Antibody Fv variants against a bacterial HPr-rel-A system PqqD family protein

Target sequence: MDNNQSKQGQSVALPKADVLMRLALSDSGFVFDPVTGNSFTVNGSGLAILRRLQQQGSDLAGTVASLCEEFDVEAMAAERDVIEFANLLRNAFK

Starting Fv: VH: QVQLQESGPGLVKPSQTLSLTCSFSGFSLSTSGMGVGWIRQPSGKGLEWLAYIQSFDLKSYNPSLKSRLTISKDTSKNQVSLKITSVTAADTAVYFCARGYDNYFDYWGQGTLVTVSS VL: DIQMTQSTSSLSASVGDRVTITCRASQRIDNYLAWYQQKPGKAVKLLIYYASSLQSGVPSRFSGSGSGTDYTLTISSLQQEDFATYFCQQALNTPLTFGQGTKLEIK

Predicted starting complex, target first:
């Protein structure tokens, strides 16, 4: 029985603010990290989370509050999305 | 049980666009941390990663082919597609799709052979 | 880009042998390393992830070790079904890259 849940890397810590601030973002969802040379694209909700993480200094509570204030979403759902997206960022950046 | 299966055209002429589809079951791309990648293997050669798609439509491409590659998903159909434009004989390979988790590919399809030939 | 090198392209071994396959990264990859098994006509199978973690359903005769740039897959007692090609893959950064493979042959 394969238990891939143990491979998720259980870090709930958000990326450091200086890592987020170095990223170049476009309104189309293109993201570039000049330190690693990596690039990727994200959809509108990923871009919204990423911009709010930048604006809030990678603070979970502030990011969730900002998303809920601008969008009509429940705080628990926004929190899950922010945590999921932060984990994806760890796999994309050193 | 997790299963993936590739489908493709078998034979493609040079300069055309190669379209591949990965159909999968036993997981959903809406699940946190899950993704689908495409890997290819020319005959008698090693494995080459092509592209990867995850939640939030996060897409990553091999920079050696990135201008020719487009990856997309249809979560409602449990499908991921890859297109490769302007193919040449160098694109002849077996193409695999695989489920990704933290950049590891824990389940793979059996592969589909694509031949680029006049 | 991180290059992965498997210095041995093929190995011959007998059933019951202890087999070691090596893999070197062009830079430190901090244990973000997987091992895969490939047999003709079959789906590729993940054996080891995070350098030493055994994937569910994989026999315990398979083990992974190493750190930094140098990694090893070990099969403690080779079985007939283990004759295959083995690939390492770094999982640290995109582009994700594979070693060229080591073909394990019966002799």
């Amino acid at each position: 029985m394969d238990n891939n849940q143990s491979k998720q890397g259980q870090s709930v810590a958000l990326p450091k603010a200086d890592v987020l601030m170095r990223l170049a973002l476009s309104d189309s969802g293109f993201v570039f990290d000049p330190v690693t040379g990596n690039s990727f694209t994200v959809n509108g909700s990923g871009l919204a989370i990423l911009r709010r993480l930048q604006q809030q200094g990678s603070d979970l509570a502030g990011t969730v509050a900002s998303l809920c204030e601008e969008f009509d979403v429940e705080a628990m759902a926004a929190e899950r999305d922010v945590i999921e997206f932060a984990n994806l960022l760890r796999n994309a950046f050193k | 049980q997790v299963q993936l299966q590739e489908s493709g055209p078998g034979l493609v002429k040079p300069s055309q666009t190669l379209s591949l589809t990965c159909s999968f079951s036993g997981f959903s791309l809406s699940t946190s941390g899950m993704g689908v990648g495409w890997i290819r293997q020319p005959s008698g050669k090693g494995l080459e990663w092509l592209a990867y798609i995850q939640s939030f439509d996060l897409k990553s491409y091999n920079p050696s082919l990135k201008s020719r590659l487009t990856i997309s998903k249809d979560t409602s159909k449990n499908q991921v597609s890859l297109k490769i434009t302007s193919v040449t004989a160098a694109d002849t390979a077996v193409y695999f799709c695989a489920r990704g988790y933290d950049n590891y590919f824990d389940y793979w399809g059996q592969g589909t052979l694509v031949t680029v030939s006049s | 880009d991180i290059q992965m090198t498997q210095s041995t392209s093929s190995l011959s071994a007998s059933v019951g042998d202890r087999v070691t396959i090596t893999c070197r990264a062009s830079q430190r990859i901090d244990n973000y390393l997987a091992w895969y098994q490939q047999k003709p006509g079959k789906a590729v199978k993940l054996l080891i992830y995070y350098a030493s973690s055994l994937q569910s359903g994989v026999p315990s005769r398979f083990s992974g070790s190493g750190s930094g740039t140098d990694y090893t897959l070990t099969i403690s007692s080779l079985q007939q079904e283990d004759f295959a090609t083995y690939f390492c893959q770094q999982a640290l950064n995109t582009p994700l890259t594979f070693g060229q493979g080591t073909k394990l042959e019966i002799k």

The site combines a strand of the target (N38 to T41), the following loop, and helical surface around G46, I49 and D81 to A92. In the starting design, CDR-H2 lies across the strand and helices, CDR-H1 touches E84, and CDR-H3 reaches N91 and K7.

Antibody residues are marked VH or VL, and unmarked ones are the target's. Numbering is sequential along each chain. All structures and effects on binding come from computation, not measurement. Each mutant is made from, and compared with, the best design so far, called the reference.

1. VL S56G removes a CDR-L2 side chain that grazes M1. The mutant scores about level with the reference and is not kept. Glycine makes no steady contact, so that light touch probably contributes little.

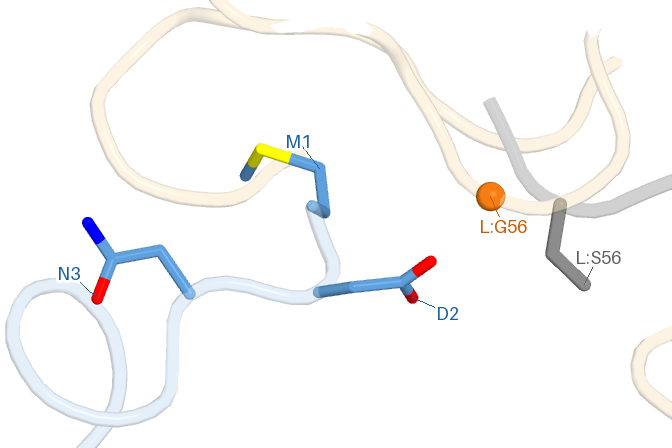
VL S56G near M1, D2 and N3, with the old side chain in gray, the new in orange and target residues in blue. The close-ups each come from a single predicted structure, whose polar contacts are dashed; the text follows the consensus of the predictions, so the two can differ.

2. VH S32Y enlarges the CDR-H1 serine that rests against E84. Predicted affinity is lower, so serine stays. The tyrosine cannot be placed reliably, but a plausible reason for the drop is too little room for a ring beside the helix.

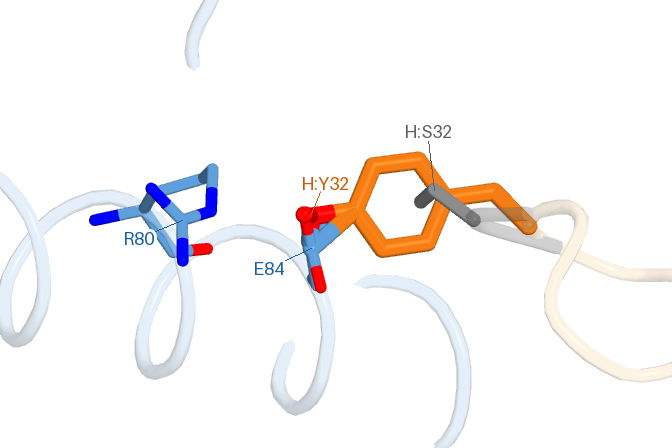
VH S32Y beside R80 and E84.

3. VH Y101L replaces a CDR-H3 tyrosine lying against K7. Predicted affinity is essentially unchanged, and the reference stands. Leucine only brushes M1, while VH D102 gains packing against N91. Either the K7 contact matters little or the new packing offsets its loss.

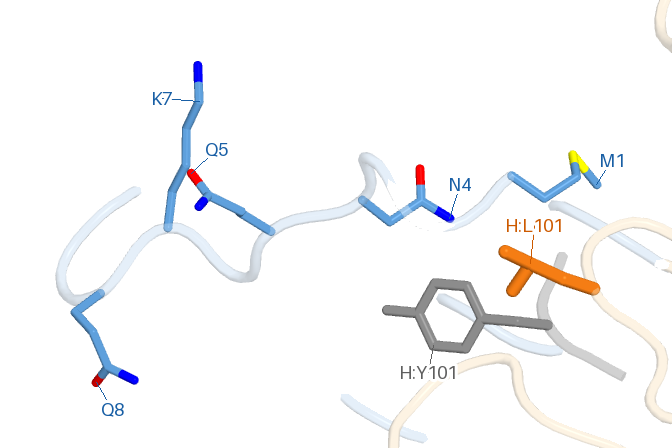
VH Y101L with M1, N4, Q5, K7 and Q8.

4. VH L58F changes a CDR-H2 leucine that sits against F40, V42 and L88. This mutant scores above the reference and replaces it. Phenylalanine keeps those partners and also reaches F85 and A92. The larger ring likely fills the hydrophobic space between strand and helix more completely.

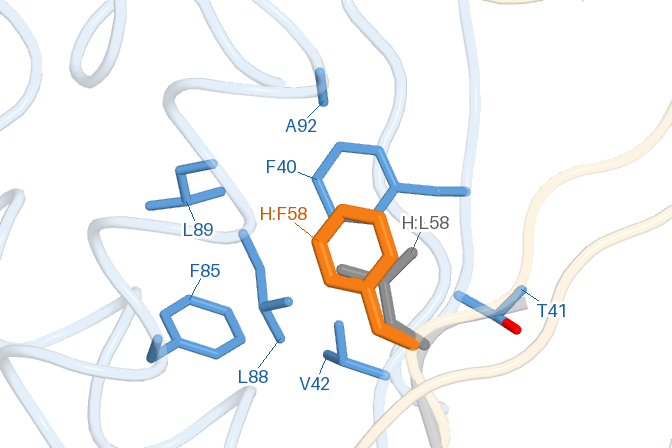
VH L58F among F40, V42, F85, L88 and A92.

5. VH D57Q/K59L removes two charges from CDR-H2: the aspartate touches N43, and the lysine forms a backbone-to-backbone hydrogen bond with T41. Predicted affinity is far lower, and both substitutions are dropped. Neither new residue has a trustworthy modelled position, and the loss cannot be assigned to either alone.

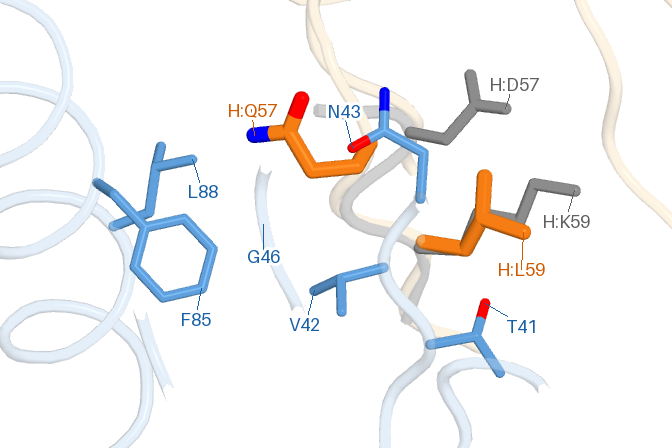
VH D57Q/K59L laid onto the earlier design's pose, near T41, V42 and N43.

6. VH K59I/VL T94A alters the lysine paired with T41 and a CDR-L3 threonine that grazes N38. Predicted affinity is higher, and both substitutions enter the reference. Isoleucine retains the backbone hydrogen bond and alanine still grazes N38, so the contacts do not explain the gain. A beta-branched residue may favor the extended backbone needed for strand pairing, but neither substitution is tested separately.

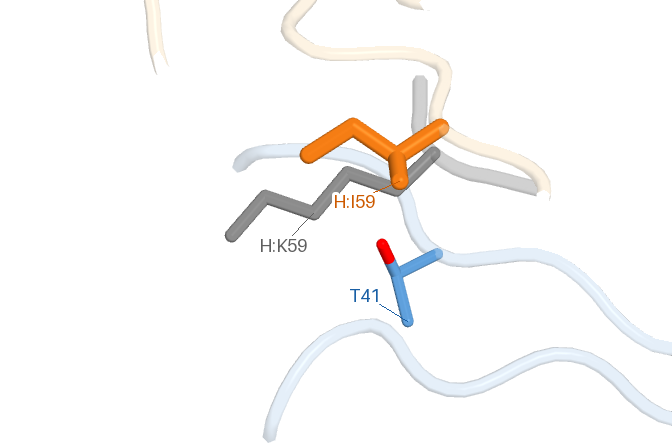
VH K59I beside T41.

7. VH I59L/Y104F changes the isoleucine paired with T41 and takes the hydroxyl off a CDR-H3 tyrosine that contacts M1. The mutant scores far below the reference and is discarded. Both contacts survive, leaving no visible cause. Leucine lacks beta-branching and also appears at VH 59 in mutant 5, which fits the strand idea, but each time a second substitution could be responsible.

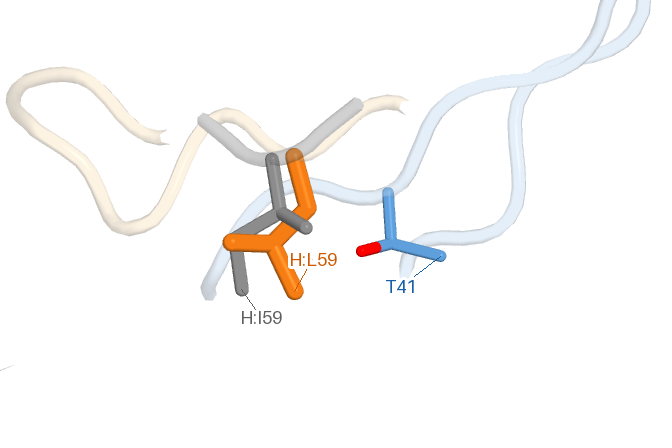
VH I59L beside T41.

8. VL Y32M puts a flexible side chain in place of the CDR-L1 ring lying against K94. Predicted affinity is lower, and tyrosine is retained. Methionine makes only glancing contact with K94. An aromatic face probably suits lysine better, since it can accommodate both the hydrocarbon stem and the positive charge. VH Y101 also loses its contact with N3.

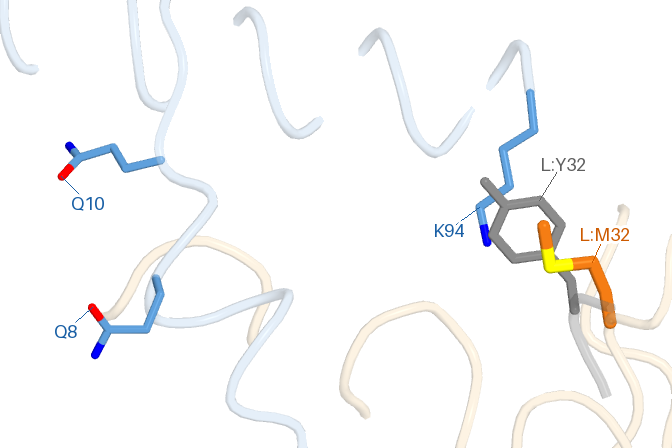
VL Y32M with Q8, Q10 and K94.

9. VH F58L restores leucine where the ring contacts F40, V42, F85, L88 and A92. It scores far below the reference, which keeps phenylalanine. Leucine no longer reaches F85 or A92, mirroring mutant 4 and suggesting an underfilled patch. Contacts from VH Y101 to N3 and from VH D106 to M1 also disappear.

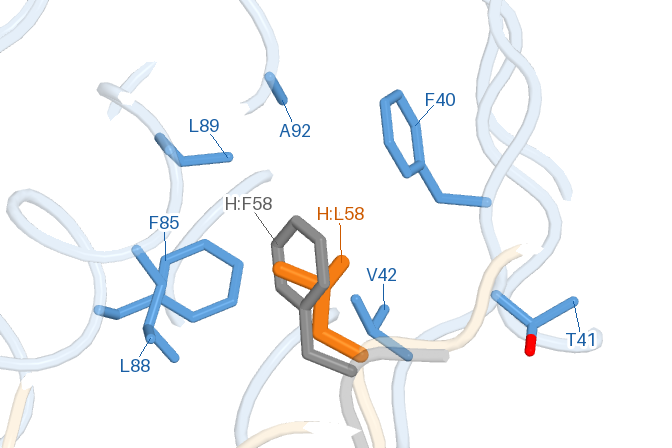
VH F58L among F40, V42, F85, L88 and A92.

10. VH Y101L comes up again, with the tyrosine now against M1, D2 and N3 and hydrogen-bonded to the N4 backbone. The mutant scores about the same as the reference and is not adopted. Leucine holds on to M1 alone. The target's N-terminal contacts shift between designs and seem to add little, perhaps because that segment is flexible.

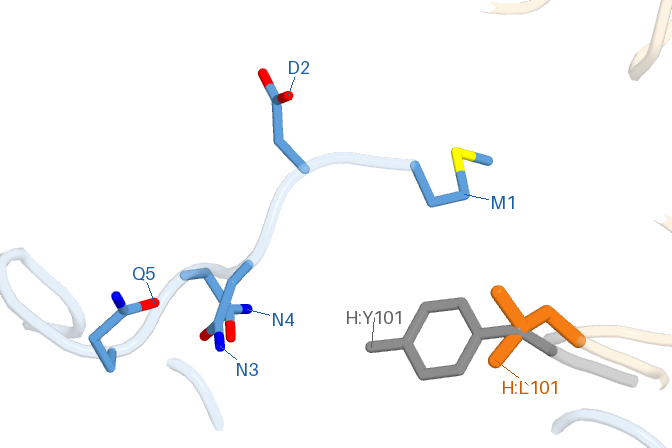
VH Y101L alongside M1 through Q5.

11. VH F56L shrinks a CDR-H2 residue whose backbone bonds to that of N43 and which nestles among S45, G46, I49, D81, E84 and F85. Predicted affinity is much lower, so phenylalanine stays. No dependable placement emerges for leucine. Hydrophobicity alone appears insufficient here, and the space between the helices probably needs the ring's size and flat shape.

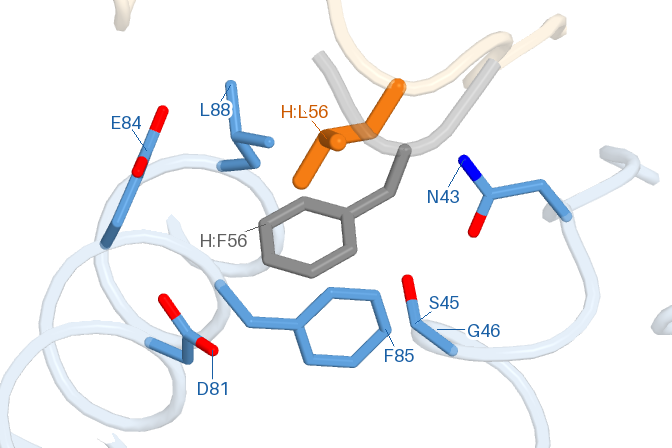
VH F56L with N43, S45, G46, D81, E84 and F85.

12. VL Y49N replaces a framework tyrosine resting on M1. Predicted affinity hardly moves, and the reference is unchanged. Asparagine has no lasting target contact, VH Y101 loses its packing with M1 and N3, and VH D106 loses M1. Again the target's N-terminus looks dispensable.

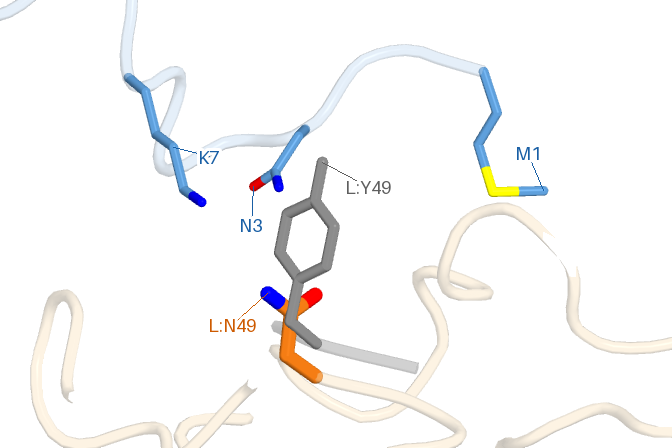
VL Y49N near M1, N3 and K7.

13. VL Y32A cuts the ring beside K94 back to a methyl group. This mutant scores far below the reference and is set aside. Alanine has no steady hold on the target. Tyrosine, methionine and alanine rank in the order of their contact with K94, which suggests that this interaction matters.

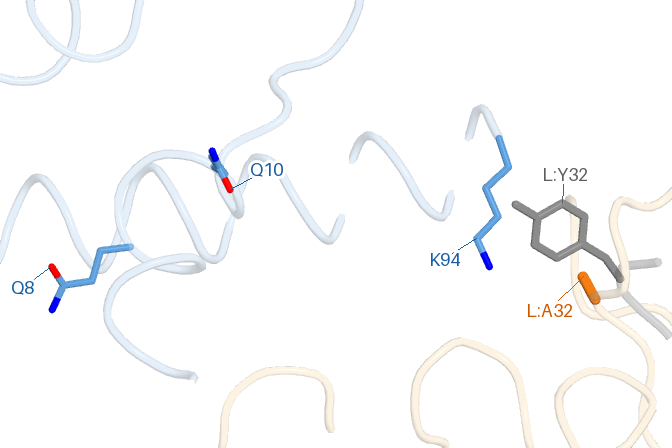
VL Y32A with Q8, Q10 and K94.

14. VL L92T makes another neighbor of K94, a CDR-L3 leucine, smaller and more polar. It scores on a par with the reference and is not carried forward. Threonine just brushes N91 and K94, and a hydrogen bond from VH K66 to S39 is lost. This position seems less demanding than VL 32, although both touch the same lysine.

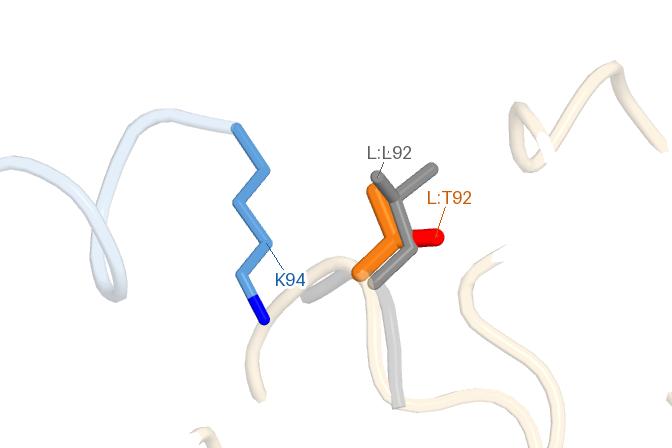
VL L92T beside K94.

15. VH G100L adds a side chain at a CDR-H3 glycine with no steady target contact. Predicted affinity is higher, and this becomes the reference. Leucine makes no steady contact either, while VH Y101 loses N3 and VL Y49 loses M1, so the contacts offer no explanation. Leucine might restrict the loop's motion or improve packing within the Fv.

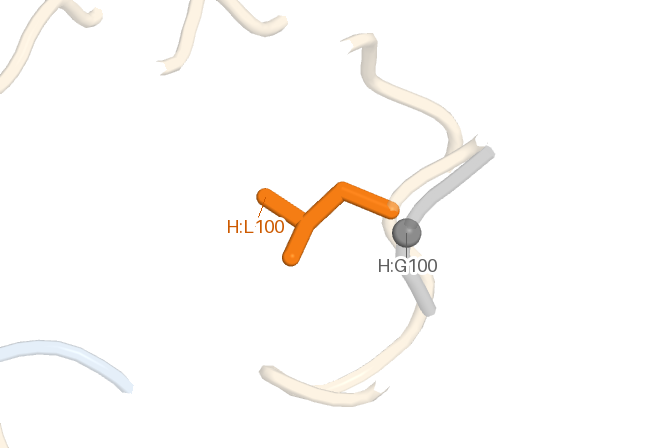
VH G100L, with no target residue close enough to be drawn.

16. VH D57L swaps the aspartate against N43 for a nonpolar residue of similar shape. The mutant scores far below the reference, so aspartate remains. The leucine's position is too uncertain to interpret. A short, polar or acidic side chain may suit N43 or support the CDR-H2 turn, which would also fit the drop with glutamine in mutant 5.

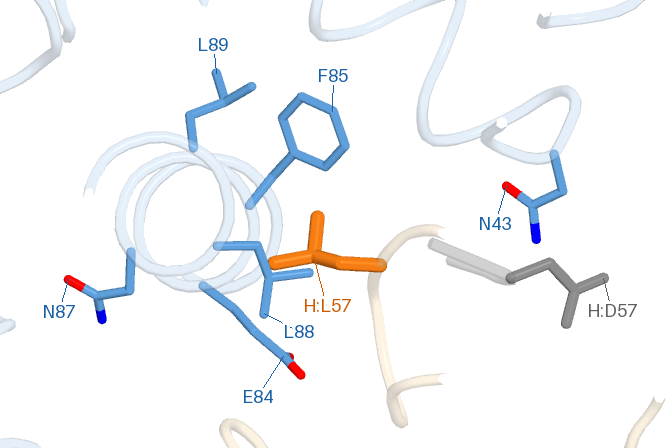
VH D57L laid onto the earlier design's pose, near N43, E84, F85 and L88.

17. VH F58L is repeated in the current reference, where the ring touches F40, V42, L88 and A92. Predicted affinity is lower, and phenylalanine is kept. Leucine loses A92, while VH F56 picks up L88, possibly cushioning the loss. The ring is preferred in every background tested, probably for its longer reach.

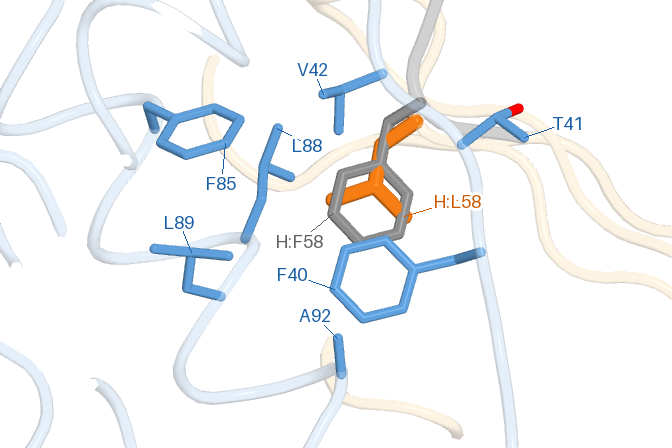
VH F58L with F40, V42, L88 and A92.

The best design overall is mutant 15, which carries VH L58F/K59I/G100L and VL T94A. It scores far above the starting Fv, and its interface is predicted with confidence.

Final Fv: VH: QVQLQESGPGLVKPSQTLSLTCSFSGFSLSTSGMGVGWIRQPSGKGLEWLAYIQSFDFISYNPSLKSRLTISKDTSKNQVSLKITSVTAADTAVYFCARLYDNYFDYWGQGTLVTVSS VL: DIQMTQSTSSLSASVGDRVTITCRASQRIDNYLAWYQQKPGKAVKLLIYYASSLQSGVPSRFSGSGSGTDYTLTISSLQQEDFATYFCQQALNAPLTFGQGTKLEIK

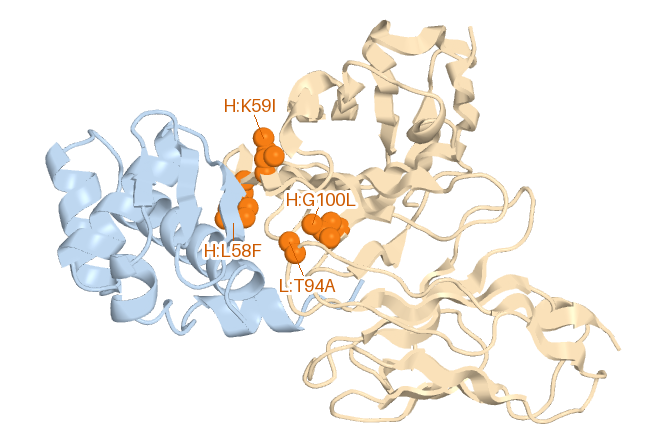
The whole final complex, with the target in pale blue, the binder in pale orange and side chains that differ from the start as orange spheres.

For this target, the predictions favor an interface centered on CDR-H2, with phenylalanine at VH 56 between the helices, aspartate at VH 57 beside N43, and phenylalanine at VH 58 on the patch formed by F40, V42, L88 and A92. Backbone hydrogen bonds to N43 and T41 align this segment. Isoleucine is favored at VH 59, though only tested as a gain together with VL A94.

Around that core, the predictions favor a small residue at VH 32, tyrosine at VL 32 against K94, and leucine over glycine at VH 100. The modelled hydrogen bonds from VH S55 to E84 and from VH D102 and VH N103 to N91 remain untested by substitution.

The changes to avoid, by these predictions, are trimming the rings at VH 56, VH 58 or VL 32, making VH 57 hydrophobic, placing a bulky ring at VH 32, and either combination containing VH L59. Contacts with the target's N-terminus can often be lost with little change in predicted affinity, so they deserve the lowest priority.